# Reading the interface of a minibinder for a GNAT acetyltransferase

Target, a GNAT family N-acetyltransferase from Metabacillus fastidiosus: MIRKIDLHNEIYPLLELQKKSYAVEAQLINFPNLPPLKDNVLTLQNSGETFIGYFLNDELAGVLSYENNQNILDICRLFVDPVHFRKGIAGALLNYIVKTAPFAKAVVATGSANIPAIHLYKKLGFIIKEQMFIENGLSIVKLELKN

Starting binder, 94 residues: MSREERLRRAAELLREARRAFEEEDYERFFPAVREALEVMGLASEDREEDLERAERKVKRNPEDESAQMALQVALAIYSEAFRRYLREVEELRR

Computed backbone of the complex, before any changes:
Amino acid sequence: MIRKIDLHNEIYPLLELQKKSYAVEAQLINFPNLPPLKDNVLTLQNSGETFIGYFLNDELAGVLSYENNQNILDICRLFVDPVHFRKGIAGALLNYIVKTAPFAKAVVATGSANIPAIHLYKKLGFIIKEQMFIENGLSIVKLELKN
Amino acid sequence: MSREERLRRAAELLREARRAFEEEDYERFFPAVREALEVMGLASEDREEDLERAERKVKRNPEDESAQMALQVALAIYSEAFRRYLREVEELRR
Repeated sequence: MIRKIDLHNEIYPLLELQKKSYAVEAQLINFPNLPPLKDNVLTLQNSGETFIGYFLNDELAGVLSYENNQNILDICRLFVDPVHFRKGIAGALLNYIVKTAPFAKAVVATGSANIPAIHLYKKLGFIIKEQMFIENGLSIVKLELKN
Repeated sequence: MSREERLRRAAELLREARRAFEEEDYERFFPAVREALEVMGLASEDREEDLERAERKVKRNPEDESAQMALQVALAIYSEAFRRYLREVEELRR
């Protein structure tokens, strides 16, 4: 079941899942110097983002968050409980939001090294809009989907 | 404004943006980047969308993961302006 997360009543399961998923994803993309995740109850509640959850038997298994501003759907976060990897949860969340939310275009940015995320976005119809370069050989891929 | 005056102004703005970023002074960073884009002929709706998004998220919480990604996009925009500036300075030396 995919539905909105109640940031008052479900904030602790959300925060716990984000922390768990962040640590495993850092290992999977072999990026050992990722800064520690600094979110807490207050930062999540004040993010300005809408959080949707993938629930299995009333337990939160995956999360997508977004912001919709002036018909631009900004995909902010997408993470899955590591015990539920390879069950298509991330794809289901992404597909749900791109099919149910109103937007002129959906946008997301991620590090160029995050190959799994880039492949997932492209599978859902996103195209690489731009690769942007910053210092120290780092680059970012911007992807978009026009509706 | 002459090409030389424009490039001198761009240099000042790029230095201010770099300094502001290093000091985590985002209230100074974003206006400096915006003006540098105007001076270097790089302003566009796409770039303003990216800068507005980053500025909004950072004002809410600069330590938020989504804010940090948006800020990296803004830093890439700064780098684009800086590379354009360097290219034009090199052309002027010819």

The site spans several target strands and nearby helices and loops. It mixes charged residues, such as Glu67, Asp74 and Lys105, with nonpolar ones, such as Met132, Ile134 and Ile140. The binder faces it mainly with helices 3 and 4.

All structures and outcomes here are computed predictions, so effects on binding are plausible guesses, not measured results. Each variant is compared with the parent, the best design so far. Swaps are always in the binder.

## 1. Arg47 and Arg56

What happens when helix 3 takes Arg47 to Met and Arg56 to Ala?

The variant is far inferior by the score. In the parent, Arg47 forms a salt bridge with target Glu130, despite lying near target Lys142, and Arg56 forms one with target Glu67. Neutral replacements can make neither bridge, which may be why no reliable pose emerges.

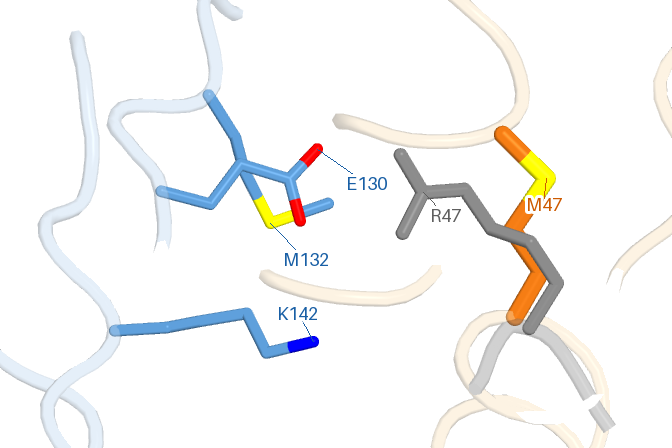
Arg47 to Met beside target Glu130, Met132 and Lys142, with the old side chain gray, the new one orange and target residues blue. Only one of the repeated predictions is pictured each time, with dashes for its possible hydrogen bonds; the description keeps to bonds found in a majority of the models.

## 2. Asp46 and Gln72

How does Asp46 to Tyr in helix 3 fare alongside Gln72 to Leu in helix 4?

By the score, the pair is greatly inferior. Asp46 grazes target Lys105 and Lys129, while Gln72 rests on target Ile134. The variant cannot be placed with confidence, and this comparison cannot separate the swaps.

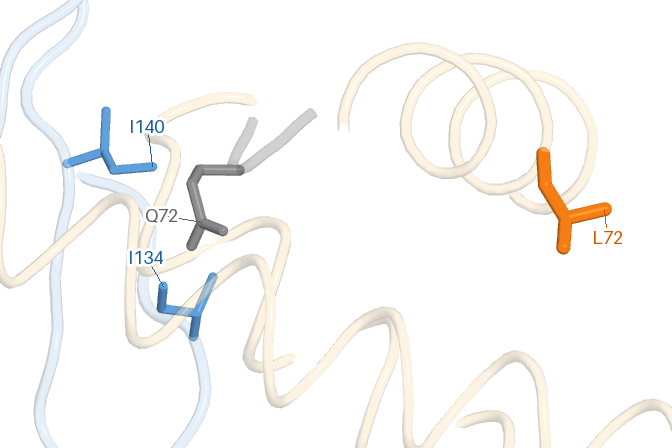
Gln72 to Leu, overlaid on the parent's pose, with target Ile134 and Ile140.

## 3. Asp46 and Ser66

What follows from Asp46 to Ala with Ser66 to Met in helix 4?

This variant is much inferior, and its pose is uncertain. Ala removes a negative charge near the two target lysines. Ser66 only brushes target Glu49 and Cys76, but the longer Met might crowd them. Either swap could be responsible.

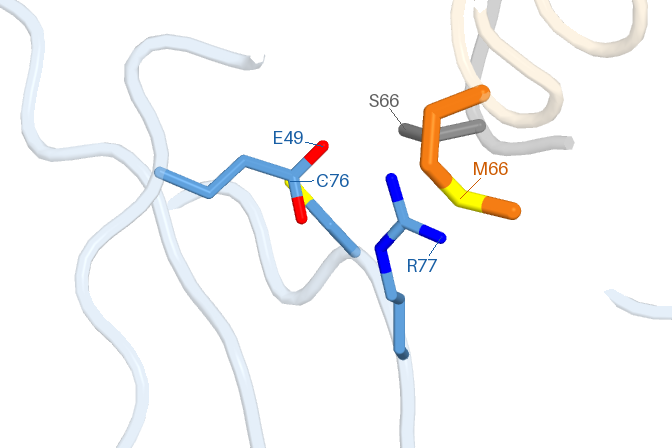
Ser66 to Met near target Glu49, Cys76 and Arg77.

## 4. Arg18 and Arg60

What is the effect of Arg18 to Glu in helix 1 and Arg60 to Glu in helix 3?

The score marks it as far inferior. Arg18 pairs with target Glu135, while Arg60 pairs with target Glu67 and hydrogen-bonds to the backbone of target Ser47. No dependable complex is predicted, plausibly because both reversals turn attraction into repulsion.

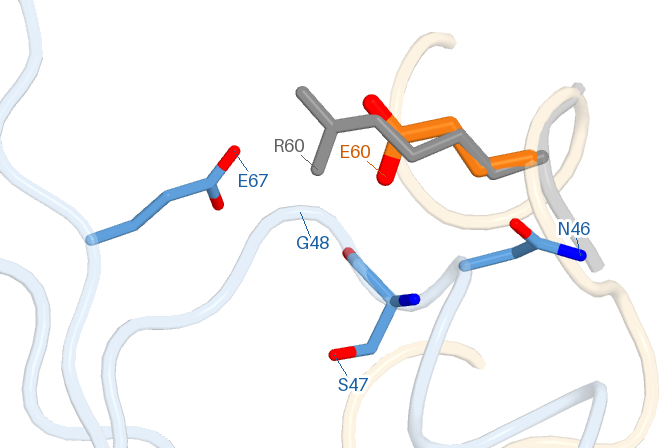
Arg60 to Glu, overlaid on the parent's pose, with target Ser47, Gly48 and Glu67.

## 5. Glu49

How does Glu49 to Asp in helix 3 compare?

It is inferior by the score. Binder Glu49 lies against target Ile72 and bridges to target Lys105. Asp, one carbon shorter, loses the bridge and hardly reaches Ile72, suggesting that length matters as well as charge. Binder Asp46 picks up Lys105, but Arg47 loses its bridge to target Glu130.

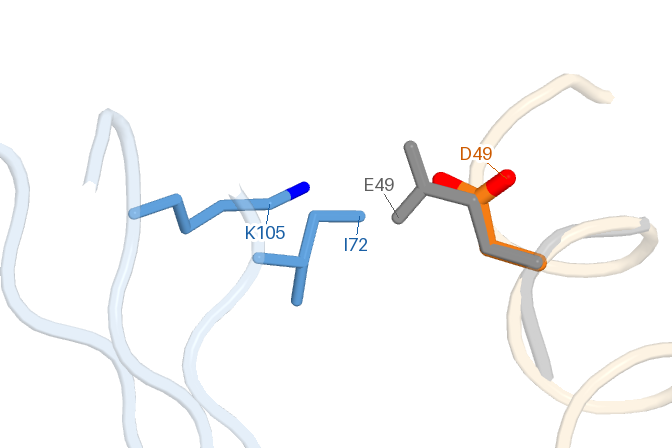
Glu49 to Asp beside target Ile72 and Lys105.

## 6. Lys57 and Ala76

What comes of Lys57 to Leu in helix 3 with Ala76 to Met in helix 4?

The result is inferior by a wide margin, with no trustworthy pose. Lys57 bridges both Glu67 and Asp74 of the target, which Leu cannot do. Ala76 already touches target Met132, so a larger side chain may not fit.

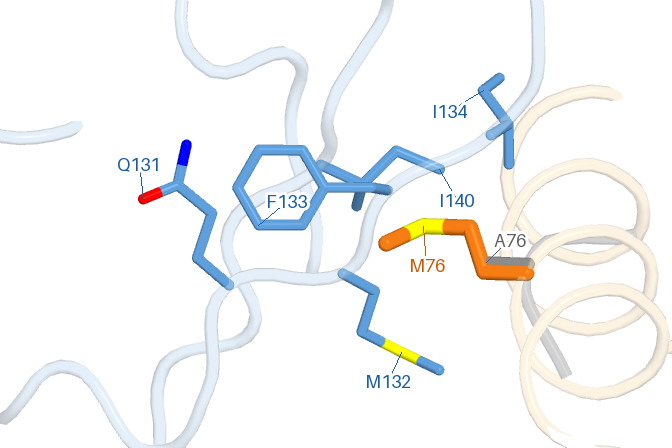
Ala76 to Met, overlaid on the parent's pose, with target Met132, Ile134 and Ile140.

## 7. Gln72

What does Gln72 to Leu do alone?

This variant is superior by the score and becomes the parent. Leu keeps the contact with target Ile134 and adds target Ile29, Phe31 and Leu34. These nonpolar neighbors probably suit a hydrocarbon side chain better than an amide. Binder Phe21 also meets target Phe31. In hindsight, Asp46 to Tyr is the likely liability in variant 2.

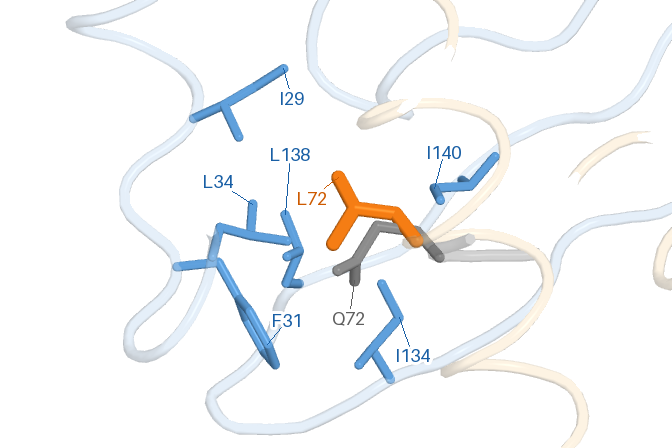
Gln72 to Leu among target Ile29, Phe31, Leu34 and Ile134.

## 8. Arg18 and Glu49

Where does Arg18 to Pro with Glu49 to Asp stand?

It is far inferior by the score, and its placement is unresolved. Pro cannot keep the bridge to target Glu135 and may distort helix 1. Asp puts the bridge to target Lys105 at risk, as it did in variant 5.

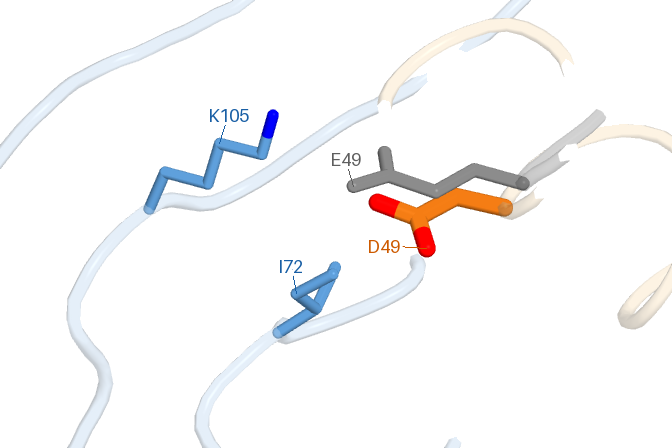
Glu49 to Asp with target Ile72 and Lys105.

## 9. Asn61

What about Asn61 to Glu, in the loop between helices 3 and 4?

The score is about level, so the parent stays. Glu keeps Asn's contact with target Thr43 and also reaches target Asn46. Other contacts come and go, including the loss of Arg47's bridge to target Glu130, so gains and losses may cancel.

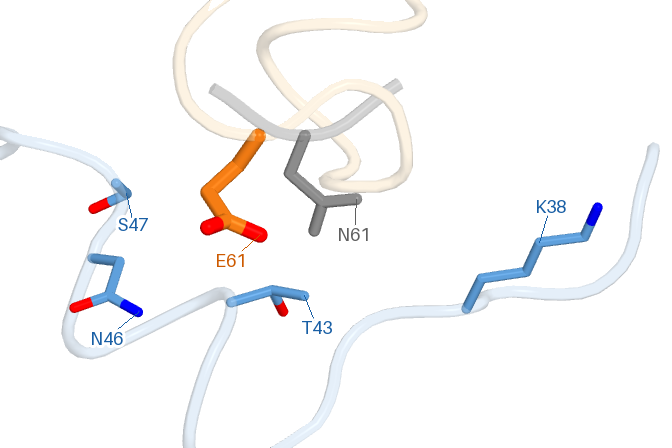
Asn61 to Glu near target Thr43 and Asn46.

## 10. Glu65 and Leu72

How does helix 4 respond to Glu65 to Tyr and Leu72 to Ile?

The variant is roughly equal by the score and is not kept. Glu65 sits near the like charge of target Glu25, whereas Tyr nestles against target Tyr22, Leu37 and Arg77 and makes a backbone hydrogen bond with target Asp39. Ile72, however, loses Leu's nonpolar cluster and only skims the target. One swap may offset the other.

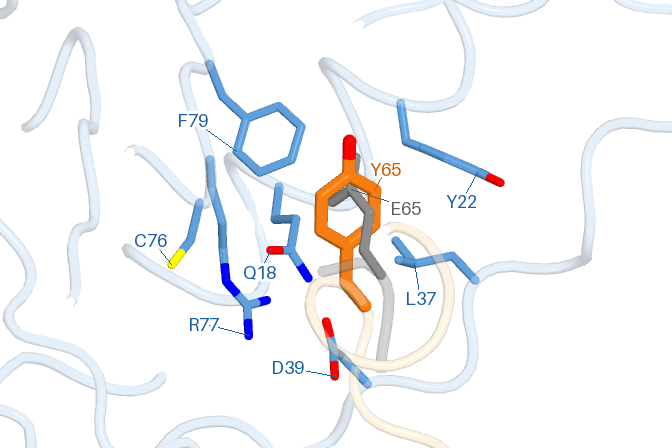
Glu65 to Tyr among target Tyr22, Leu37, Asp39 and Arg77.

## 11. Leu71 and Ala76

What results from Leu71 to Gln and Ala76 to Pro, both in helix 4?

By the score they are greatly inferior, and no convincing pose is found. Leu71 has only slight contact with target Leu34, while Ala76 sits on target Met132. Proline lacks the backbone NH that a helix needs, making it a plausible but unproven cause.

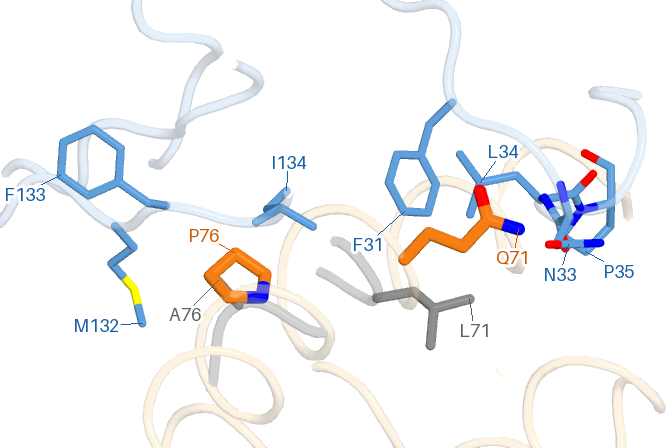
Ala76 to Pro and Leu71 to Gln, overlaid on the parent's pose, with target Leu34, Met132 and Ile134.

## 12. Arg18 and Arg47

How do Arg18 to Lys and Arg47 to Ile perform together?

They are inferior by the score. Lys keeps the charge but scarcely reaches target Glu135, and Ile gives up the bridge to target Glu130 without finding a stable partner. Binder Ser79 also loses its hold on target Ile134. Variant 9 lost the Glu130 bridge at no net cost, so that loss may not be the whole explanation.

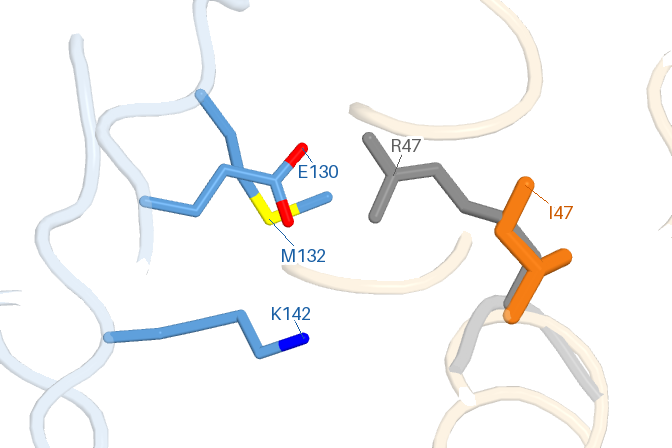
Arg47 to Ile near target Glu130, Met132 and Lys142.

## 13. Ser79

What is the outcome of Ser79 to Glu in helix 4?

This single swap is far inferior by the score and leaves the pose in doubt. Ser79 lies against target Ile134 and hydrogen-bonds to its backbone. Glu is probably too long for that spot, and it would bring a negative charge near target Glu135.

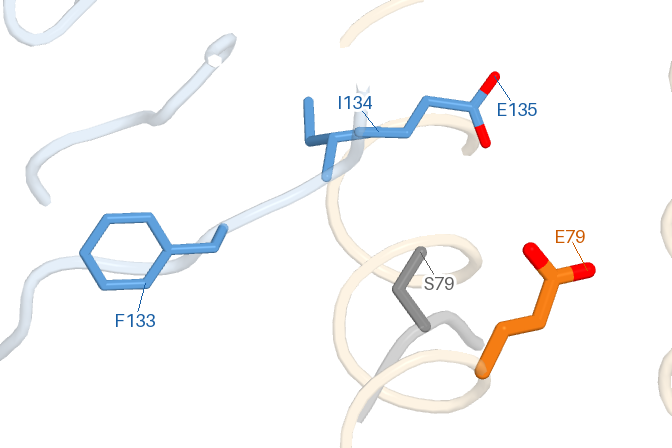
Ser79 to Glu, overlaid on the parent's pose, with target Phe133, Ile134 and Glu135.

## 14. Asp64 and Tyr78

What happens with Asp64 to Ser in the loop and Tyr78 to Trp in helix 4?

The pair is superior by the score, and both swaps pass into the new parent. Asp64 bridges to target Arg77 but lies near the acidic target residues Asp39 and Glu49. Ser makes only light contact, so relief from repulsion may outweigh the lost bridge. Neither Tyr78 nor Trp78 touches the target consistently, so contacts do not explain any contribution there. Neither swap is tested alone.

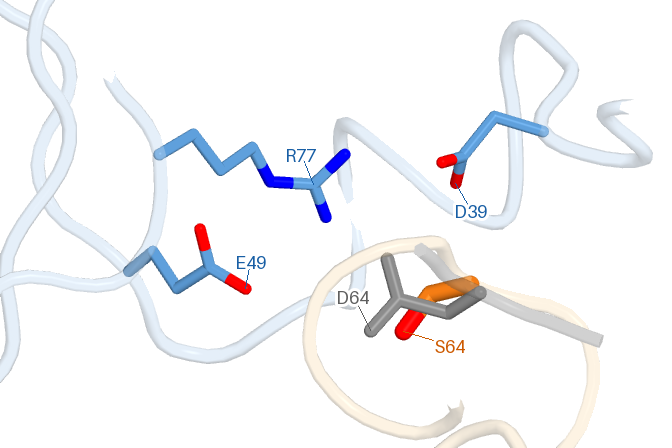
Asp64 to Ser near target Asp39, Glu49 and Arg77.

## 15. Asn61 and Glu65

How does Asn61 to Glu fare with Glu65 to Ala?

The score rates this variant superior, and both swaps are kept. Glu61 touches target Thr43 and Asn46 but loses Asn's hydrogen bond to the Thr43 backbone. Ala65 gives up Glu's contacts with target Gln18 and Leu37 and settles against target Pro35 and Pro36. It keeps the backbone hydrogen bond with target Asp39 while shedding the like charge beside it.

Binder Ser66 and Gln68 also gain packing, suggesting a closer fit for helix 4. Glu61 alone made little difference in an earlier parent, which points toward Ala65 without proving it.

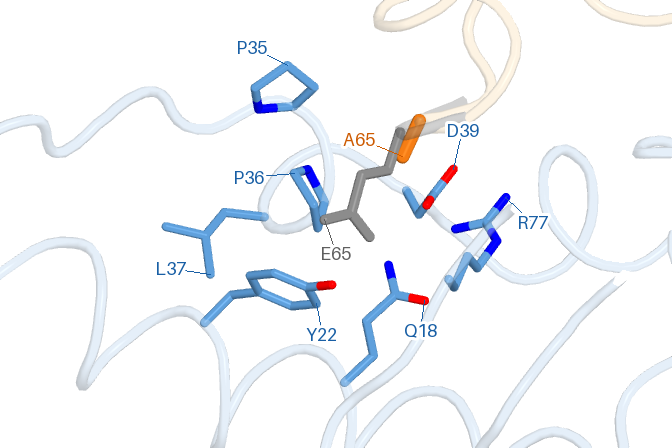
Glu65 to Ala near target Pro35, Pro36, Leu37 and Asp39.

## What the target favors

The best design is variant 15, far superior to the start by the score and with a confidently predicted interface. It carries Glu61, Ser64, Ala65, Leu72 and Trp78.

Final binder: MSREERLRRAAELLREARRAFEEEDYERFFPAVREALEVMGLASEDREEDLERAERKVKREPESASAQMALLVALAIWSEAFRRYLREVEELRR

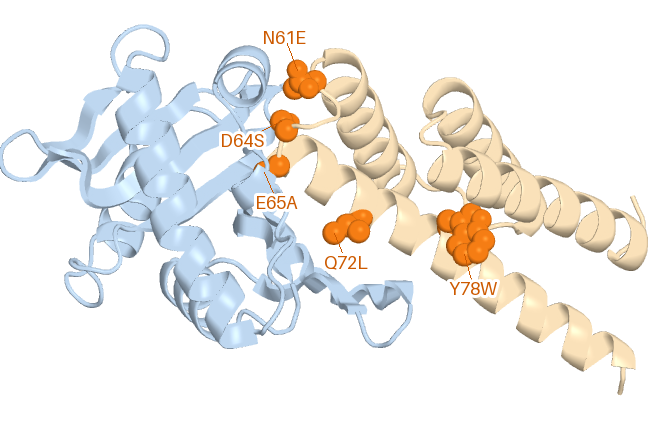
The final complex, with the target pale blue, the binder pale orange and side chains that differ from the start as orange spheres.

The predictions favor keeping helix 3's charges matched to the target. Binder Arg53, Arg56, Lys57 and Arg60 serve target Glu67 and Asp74, and Arg47 meets target Glu130. Binder Asp46, Glu49 and Asp50 pair with target Lys129, Lys105 and Lys142, respectively, with Glu preferred over Asp at 49. From helix 1, Arg18 reaches target Glu135.

On helix 4, they favor nonpolar packing on target Met132, Ile134 and Ile140 through Leu72, Val73, Leu75 and Ala76. Leu outperforms Gln at 72, although only its Ile134 contact persists in the final design. Small residues appear to suit 66, 76 and 79, and uncharged ones 64 and 65, near target Asp39.

The predictions argue against Glu at 79 and Asp at 49. More tentatively, since the evidence comes from paired swaps, they disfavor removing or reversing the bridging charges, adding bulk at 66 or 76, and putting proline in a helix.